User: The target is a four-helix bundle protein: MRNFRDLDIWKDARILVKEIYILTESLPENEKFGLISQINRCAISIPSNIAEGCAKSSNKDFCRFLEISLGSCYELETQLILCSDLEFISLEIAETKIIFIKNLERKIGSFINFLKKNNP
The starting nanobody is: QLQLVESGGGLVQAGGSMRLSCAASGFKAIYFMGWHRQAPGKQRELVAKIARVNAKYDDSVKGRFTISRDNTKNTVYLQMNSLKVEDTAVYYCAALEAEPFSFIRYWGQGTQVTVSS

Here is the predicted structure of the unmutated complex.
């Protein structure tokens, strides 16, 4: 039962990647290999690690990859705050997109907890 | 209520200049503001857009048009220099507002710019 395409967290992560690519469009061009690259790569890792975890034979290994995805959510949240600190985007825009990121963090965290209970 | 109010269009001779303004009201988190144009028989196309620190231009207007934004008034300006007959179009103000799960685009009513030879 590890069809990654059926997971809500994977579907949400795909939408998040699209939203982040739109958001990084406004960053200064001299950040192309700095924040733009780091933020986009971080966003892509979220659905990528969810999908990779689905290929693992044990729930322990699946959880390890879900934890990597959750860590990337925290990293992305931090990077958006940094964009606001540097005045590349407004605080309102950063906080608005962080709502989405936090929603995904909660869902991934809940799924990890479910898997850990079923493979103590 | 959400509003985009354009001003500044009209008739100008080729080689001339014109400045468009668009004031946004009622928006909470505008990400990009900008201008699109629609010439007779053509699709509406991006001319220029600006976020907090970054502006982007269609290749056909680079070096001739300058977009700027007054964040205190939520107003965007398009300075159009060295105007050509092919710049003739209805110019629409656009705002892209950030929502948690999406970006939503809003349009103004449009203002006619006519460049005569």
């Amino acid at each position: 039962m590890r069809n990654f395409r059926d997971l809500d967290i994977w579907k949400d992560a795909r939408i998040l990647v699209k939203e982040i690519y739109i958001l990084t469009e406004s960053l200064p061009e001299n950040e192309k290999f700095g924040l733009i690259s780091q933020i986009n790569r971080c966003a892509i890792s979220i659905p990528s690690n969810i999908a990779e975890g689905c290929a693992k034979s044990s729930n322990k290994d699946f959880c390890r990859f879900l934890e990597i995805s959750l860590g990337s959510c925290y990293e992305l949240e931090t990077q958006l705050i940094l964009c606001s600190d540097l005045e590349f985007i407004s605080l309102e825009i950063a906080e608005t997109k962080i709502i989405f990121i936090k929603n995904l963090e909660r869902k991934i965290g809940s799924f990890i907890n479910f898997l850990k209970k079923n493979n103590p | 209520q959400l509003q985009l109010v354009e001003s500044g269009g009209g008739l100008v001779q080729a080689g001339g200049s014109m400045r468009l303004s668009c004031a946004a009201s009622g928006f909470k988190a505008i990400y990009f503001m900008g201008w699109h144009r629609q010439a007779p028989g053509k699709q509406r196309e991006l001319v220029a857009k600006i976020a907090r620190v970054n502006a982007k231009y269609d290749d056909s207007v680079k070096g001739r048009f300058t977009i700027s934004r007054d964040n205190t008034k939520n107003t965007v300006y398009l300075q159009m220099n060295s105007l050509k007959v092919e710049d003739t179009a209805v110019y629409y103000c656009a705002a892209l507002e950030a929502e948690p799960f999406s970006f939503i685009r809003y349009w103004g009513q449009g203002t006619q710019v006519t460049v005569s030879s």
How does it sit?

Reply: Structures and outcomes here are all computed from modelled interfaces, not measured. Numbering is sequential along each chain, not an antibody scheme.

In CDR1, Y31 lies against target I22, L23, S26 and I93 and hydrogen-bonds to the end of a helix. In CDR2, K49 and R52 form salt bridges with target E25 and E87. In CDR3, F101 meets target F100, while F103 rests among target E19, I22, L23 and K97. This design is the current lead.

User: Is binding lower or higher after R52N and F103Y?

Reply: Much lower, by prediction. The mutations replace the arginine paired with target E87 and add a hydroxyl to the ring beside target I22 and L23. The variant cannot be placed reliably, so its new contacts are unknown.

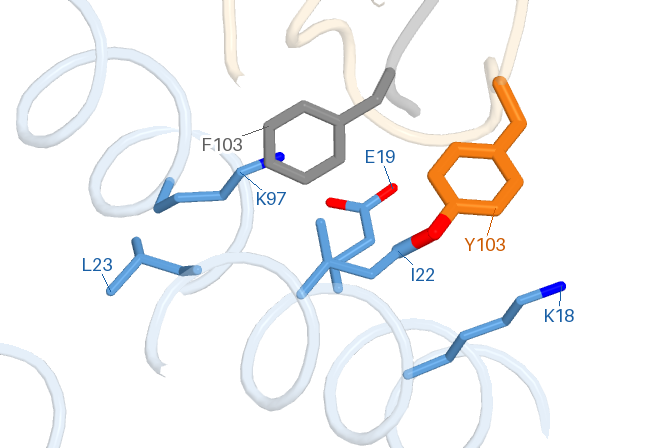
F103Y near target E19, I22, L23 and K97, with the old side chain gray, the new orange and target residues blue. Here and below, any dashes link polar atoms that lie close in one sampled model; the description keeps to bonds found in a majority of the models.

User: Verdict on F103Y alone?

Reply: Predicted to be strongly detrimental, with no dependable binding geometry. The added hydroxyl may be hard to fit near target I22 and L23, given this lead's surrounding side chains.

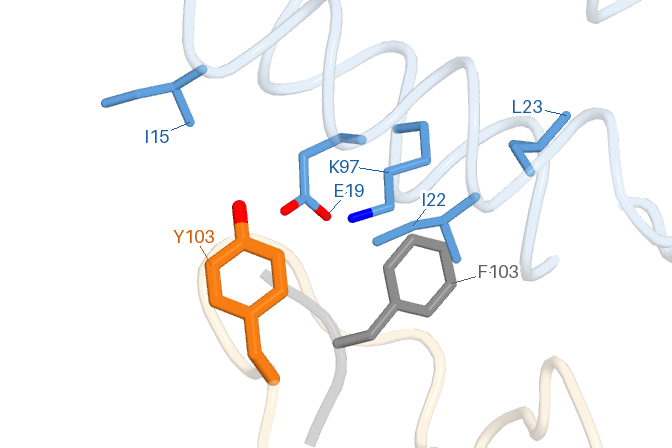
F103Y overlaid on the lead's pose, with target E19, I22, L23 and K97.

User: Is the effect of A98S plus F103Y on affinity positive, negative or null?

Reply: Strongly negative, as modelled. Binder A98 only grazes target I93, T96 and K97, and the serine's placement is uncertain. Since F103Y alone is so damaging, this says little about A98S.

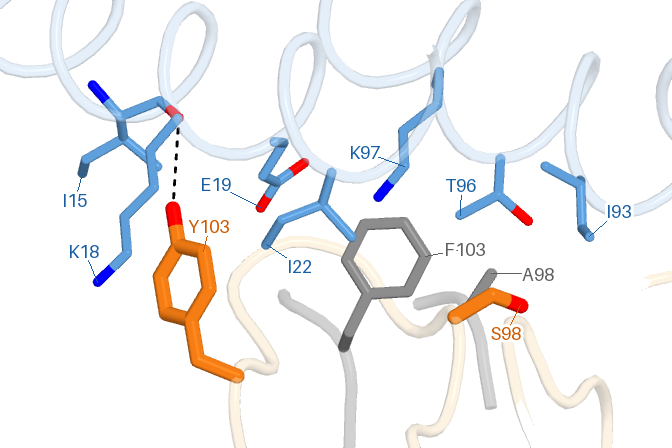
A98S and F103Y with target E19, I22, I93, T96 and K97.

User: Does R52N alone lower or raise binding?

Reply: Neither; predicted binding is essentially the same, and the lead stays. Asparagine gives up the salt bridge to target E87 but keeps the hydrogen bond to its backbone and the contact with target I89. The charge appears dispensable.

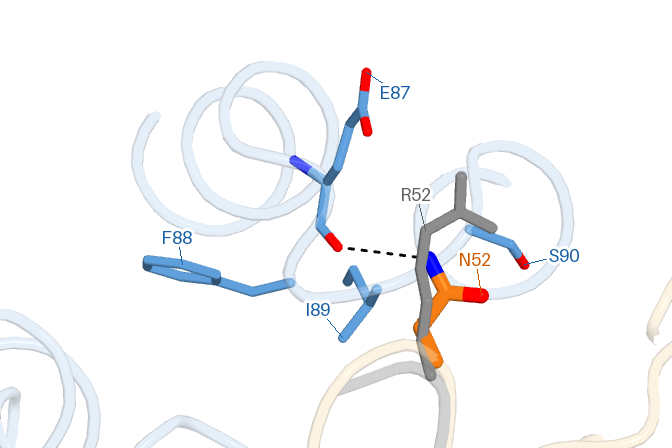
R52N beside target E87, F88, I89 and S90.

User: Verdict on K28L, I30L and N54G?

Reply: Highly detrimental in the prediction. In the lead, K28 and I30 brush target E92 and I93, and N54 rests on target S26. Glycine could loosen CDR2, but the variant has no trustworthy pose and no mutation is isolated.

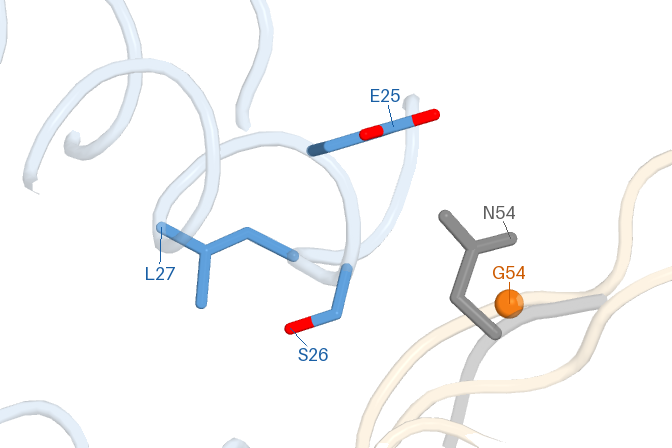
N54G overlaid on the lead's pose, with target E25, S26 and L27.

User: What is the effect of F103H on affinity?

Reply: Sharply negative, as computed. A smaller, more polar ring replaces the phenyl against target I22 and L23, and the complex becomes uncertain. Histidine perhaps loses nonpolar contact without gaining anything in these surroundings.

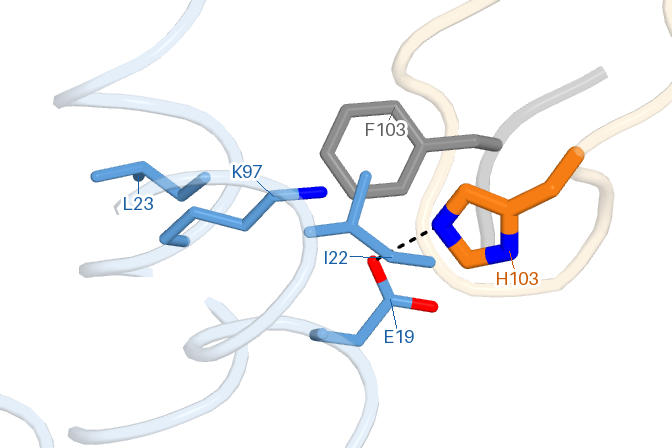
F103H with target E19, I22, L23 and K97.

User: Is binding lower or higher after Y31R and F103R?

Reply: Predicted binding is far lower. Both original rings cover target I22 and L23, a nonpolar patch that may suit two positive charges poorly. No reliable structure shows where the arginines go.

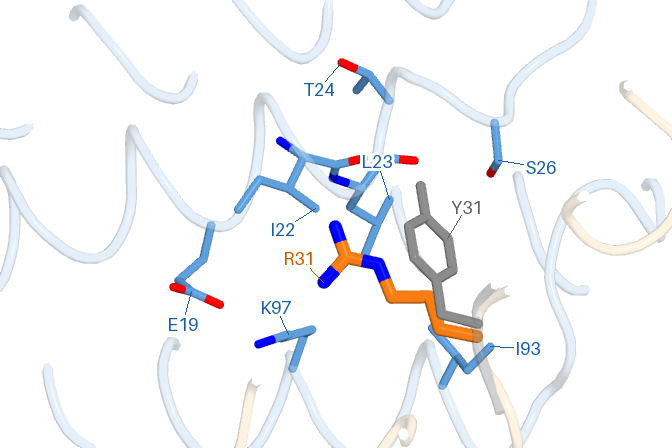
Y31R overlaid on the lead's pose, with target I22, L23, S26 and I93.

User: Verdict on N54L, E99D and P100Q?

Reply: Detrimental, by prediction. Binder L54 still touches target S26, and D99 keeps the backbone hydrogen bond to target K97. Binder position 100 shifts from target T96 and I99 to I99 and F100. Losing proline's rigidity may matter, though the three effects cannot be separated.

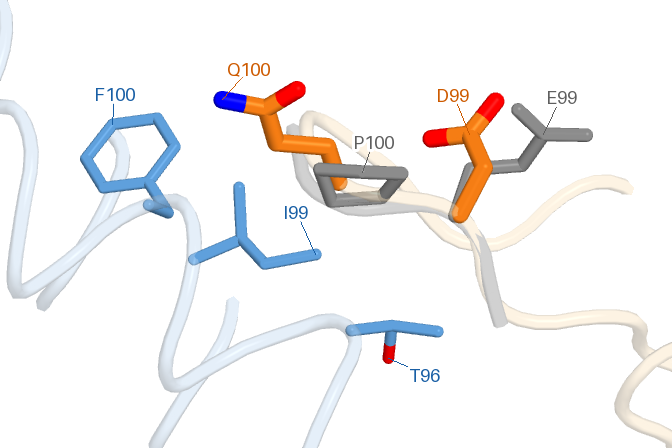
P100Q and E99D with target T96, I99 and F100.

User: Are K49A and R52S together positive, negative or null for affinity?

Reply: Very negative in the model, which finds no convincing arrangement. The side chains that bridge to target E25 and E87 both disappear. Because R52N is tolerated, suspicion falls on K49A, but serine need not behave like asparagine.

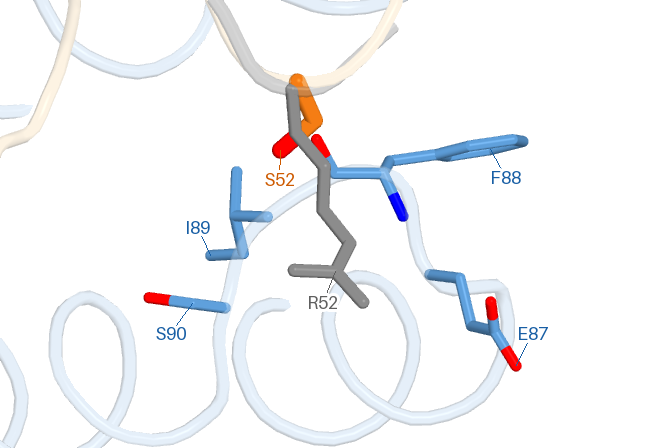
R52S overlaid on the lead's pose, with target E87, F88, I89 and S90.

User: Does binding fall or rise with F101L?

Reply: It is predicted to fall. Leucine still meets target F100, as phenylalanine does, so the contacts alone do not explain the loss.

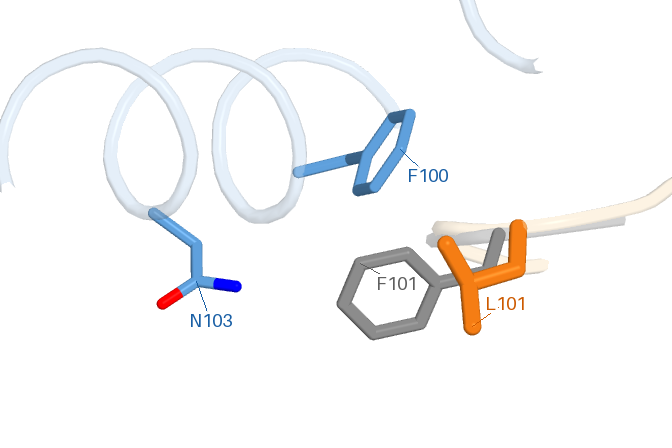
F101L beside target F100 and N103.

User: Verdict on K56N?

Reply: Detrimental, as computed. Lysine sits at the fringe of target E25, whereas asparagine makes no lasting contact. Elsewhere, binder R52 and V53 lose target F88, and F103 loses target L23, suggesting a shift in how the nanobody sits.

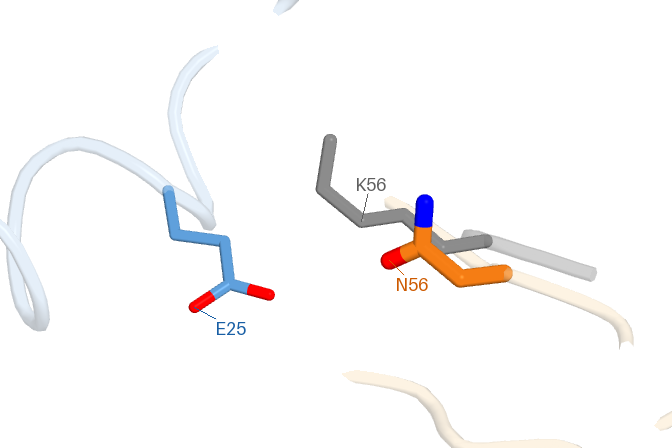
K56N near target E25.

User: What effect do Y31F and A51K have on affinity?

Reply: A large negative one is predicted, and the pose is unresolved. Y31F removes the hydroxyl available for hydrogen bonds around target S26, while A51K puts a long, charged chain where a methyl meets that serine. Either could be responsible.

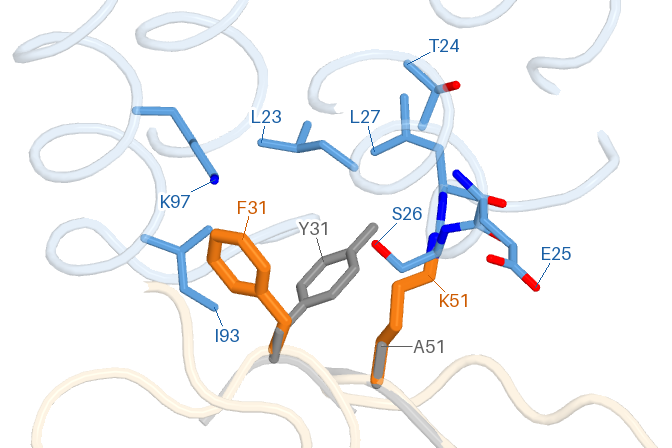
Y31F and A51K overlaid on the lead's pose, with target L23, S26 and I93.

User: Is binding lower or higher after F32K?

Reply: Much lower, as modelled. Binder F32 lies across target E25 and S26. Lysine might seem a match for that glutamate, yet no credible complex emerges, suggesting that the ring's broad surface matters more.

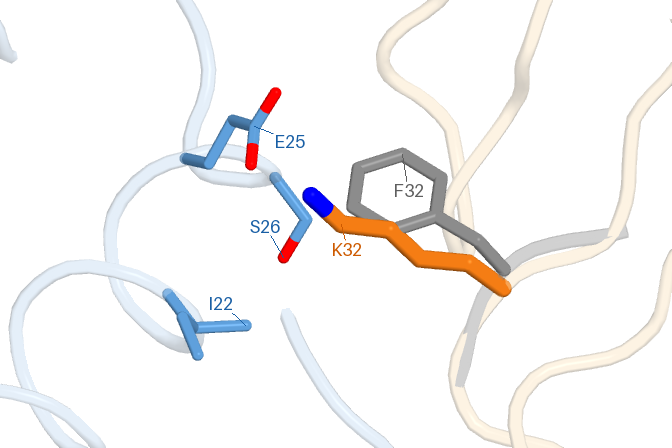
F32K overlaid on the lead's pose, with target I22, E25 and S26.

User: Verdict on A29R, K56N and F101G?

Reply: Neutral in the prediction, so the start remains the current lead. R29 keeps alanine's contact with target E92 and adds T96, N56 skims target E25, and G101 gives up most contact with target F100. The backbone of binder S102 gains a hydrogen bond to target E19. Since K56N alone hurts, the other changes apparently compensate.

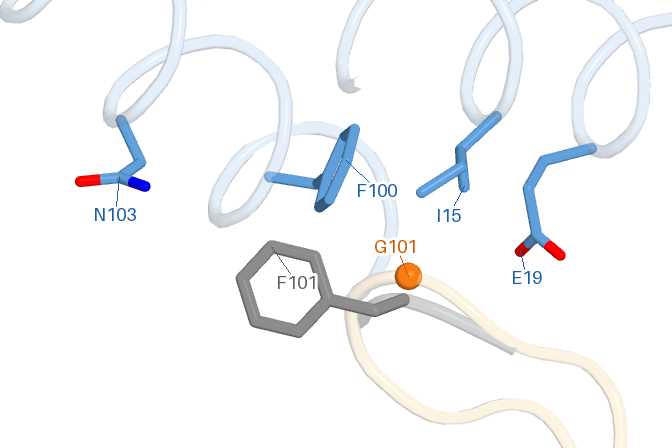
F101G with target I15, E19 and F100.

User: Is the effect of I30F, E99D and F103M positive, negative or null?

Reply: Strongly negative for predicted affinity. The variant adds bulk near target I93, shortens a residue whose backbone binds target K97, and removes the ring against target I22 and L23. With its placement uncertain, the cause stays open.

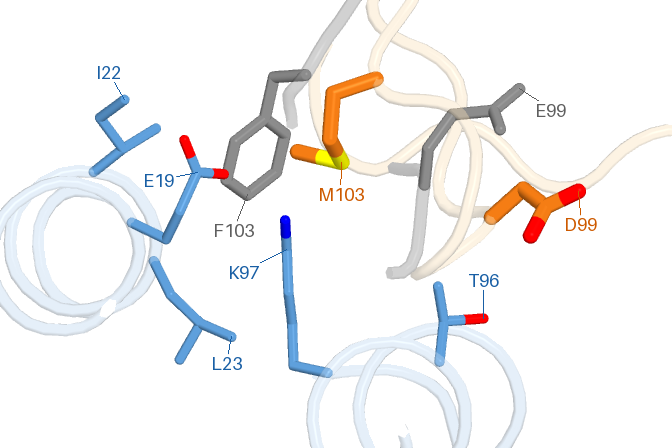
F103M and E99D overlaid on the lead's pose, with target I22, L23, T96 and K97.

User: Is binding lower or higher after R52N, F101Y and F103N?

Reply: Higher, by prediction, and this variant becomes the current lead. Binder Y101 keeps target F100 and adds a hydrogen bond to target N103. The binder's own N103 trades phenylalanine's packing for hydrogen bonds to target E19 and K97, while N52 only brushes the loop around target E87. Binder Y31 also loses its hydrogen bonds to the target backbone. The new polar contacts plausibly help, but no single mutation can be credited.

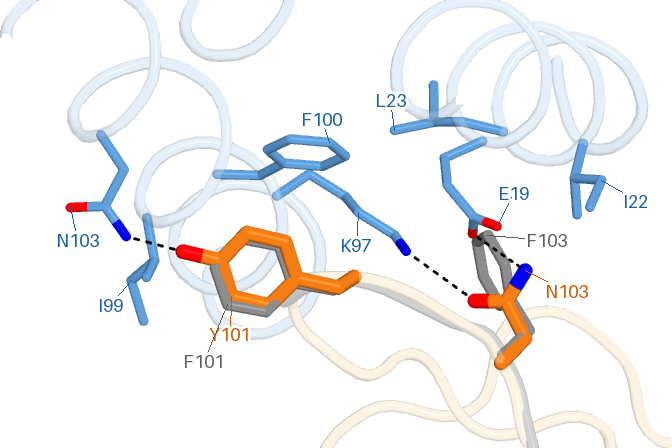
F103N and F101Y with target E19, K97, F100 and N103.

User: Verdict on Y31L in that lead?

Reply: Beneficial, as modelled, and it is carried forward. In that lead, tyrosine lies against target I22, L23, I93 and K97 without hydrogen bonding. Leucine retains I22 and I93, and a compact nonpolar side chain may suit those isoleucines better than a ring with an idle hydroxyl.

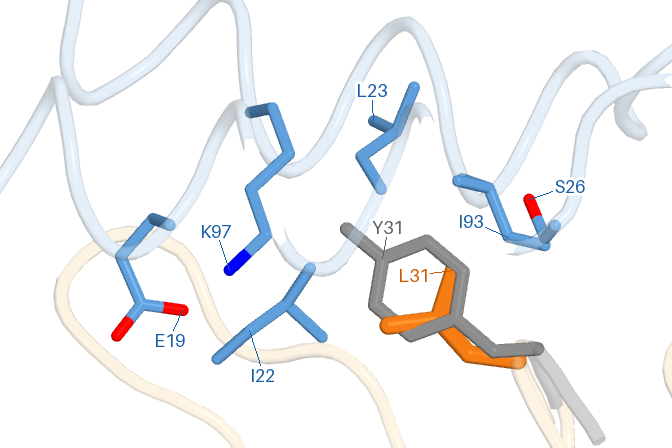
Y31L with target I22, L23, I93 and K97.

User: What is the effect of E99L on affinity?

Reply: Essentially null in the prediction, so the lead keeps E99. Both residues hydrogen-bond to target K97 through their backbone, which probably explains why the side chain matters little.

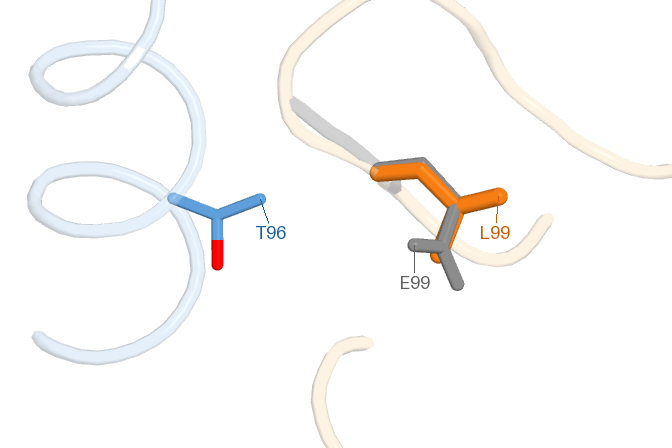
E99L near target T96.

User: Is binding lower or higher after Y101K and N103Y?

Reply: Predicted binding is higher, and both mutations are kept. Binder K101 still touches target F100, though it loses the hydrogen bond to target N103 and approaches the like charge of target K107. Binder Y103 replaces asparagine's hydrogen bonds with packing against target E19, I22 and K97, plus a hydrogen bond to E19's backbone. The backbone of binder S102 also binds target E19.

The same tyrosine is very damaging in the starting design. The smaller binder L31, which shares target I22 with it, may make room, but positions 52 and 101 differ too.

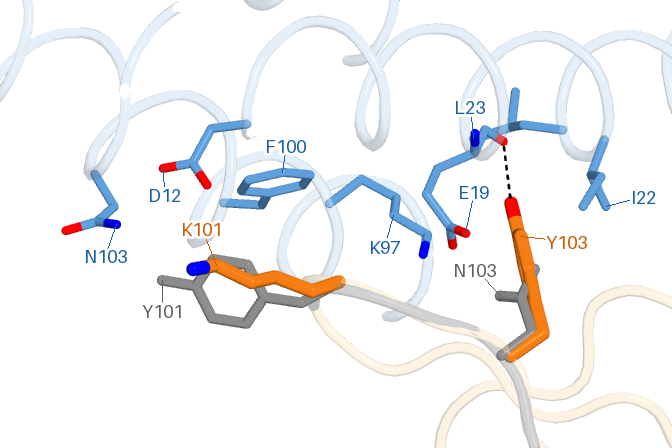
Y101K and N103Y with target E19, I22, K97 and F100.

User: Which design ranks best overall?

Reply: The one carrying Y31L, R52N, F101K and F103Y, which has a confidently modelled interface and is predicted to bind far better than the start: QLQLVESGGGLVQAGGSMRLSCAASGFKAILFMGWHRQAPGKQRELVAKIANVNAKYDDSVKGRFTISRDNTKNTVYLQMNSLKVEDTAVYYCAALEAEPKSYIRYWGQGTQVTVSS

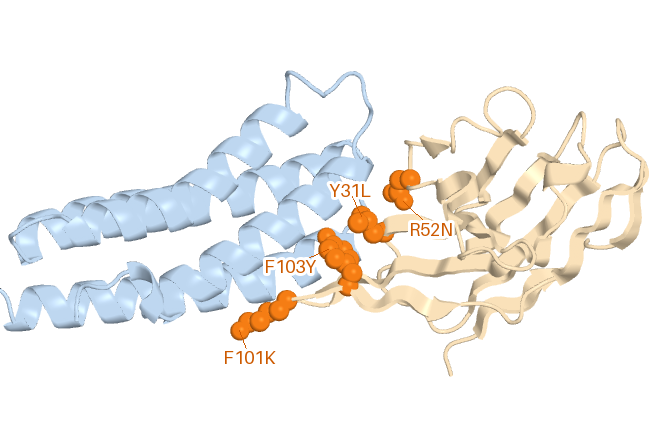
The final complex, with the target pale blue, the binder pale orange and side chains that differ from the start as orange spheres.

User: What does this target want from a binder?

Reply: The predictions favor nonpolar cover over target I22 and I93, with hydrogen bonds to the neighboring E19 and K97. The best combination uses leucine at binder position 31, tyrosine at 103, and the backbones of 99 and 102. Position 103 needs judging together with its neighbors, since tyrosine's value there depends on the rest of the binder.

They also favor keeping the binder's aromatic F32 over target E25 and S26, and K56 near E25. Support for the K49 salt bridge, a small A51 and a rigid P100 is weaker, coming only from combined mutations. Binder positions 52 and 99 need no charge. Position 101 meets target F100 with a ring or, in the best design, lysine, while leucine fares worse in the starting design.

The predictions disfavor lysine at binder position 32, paired arginines at 31 and 103, and a polar ring at 103 with the starting neighbors unchanged.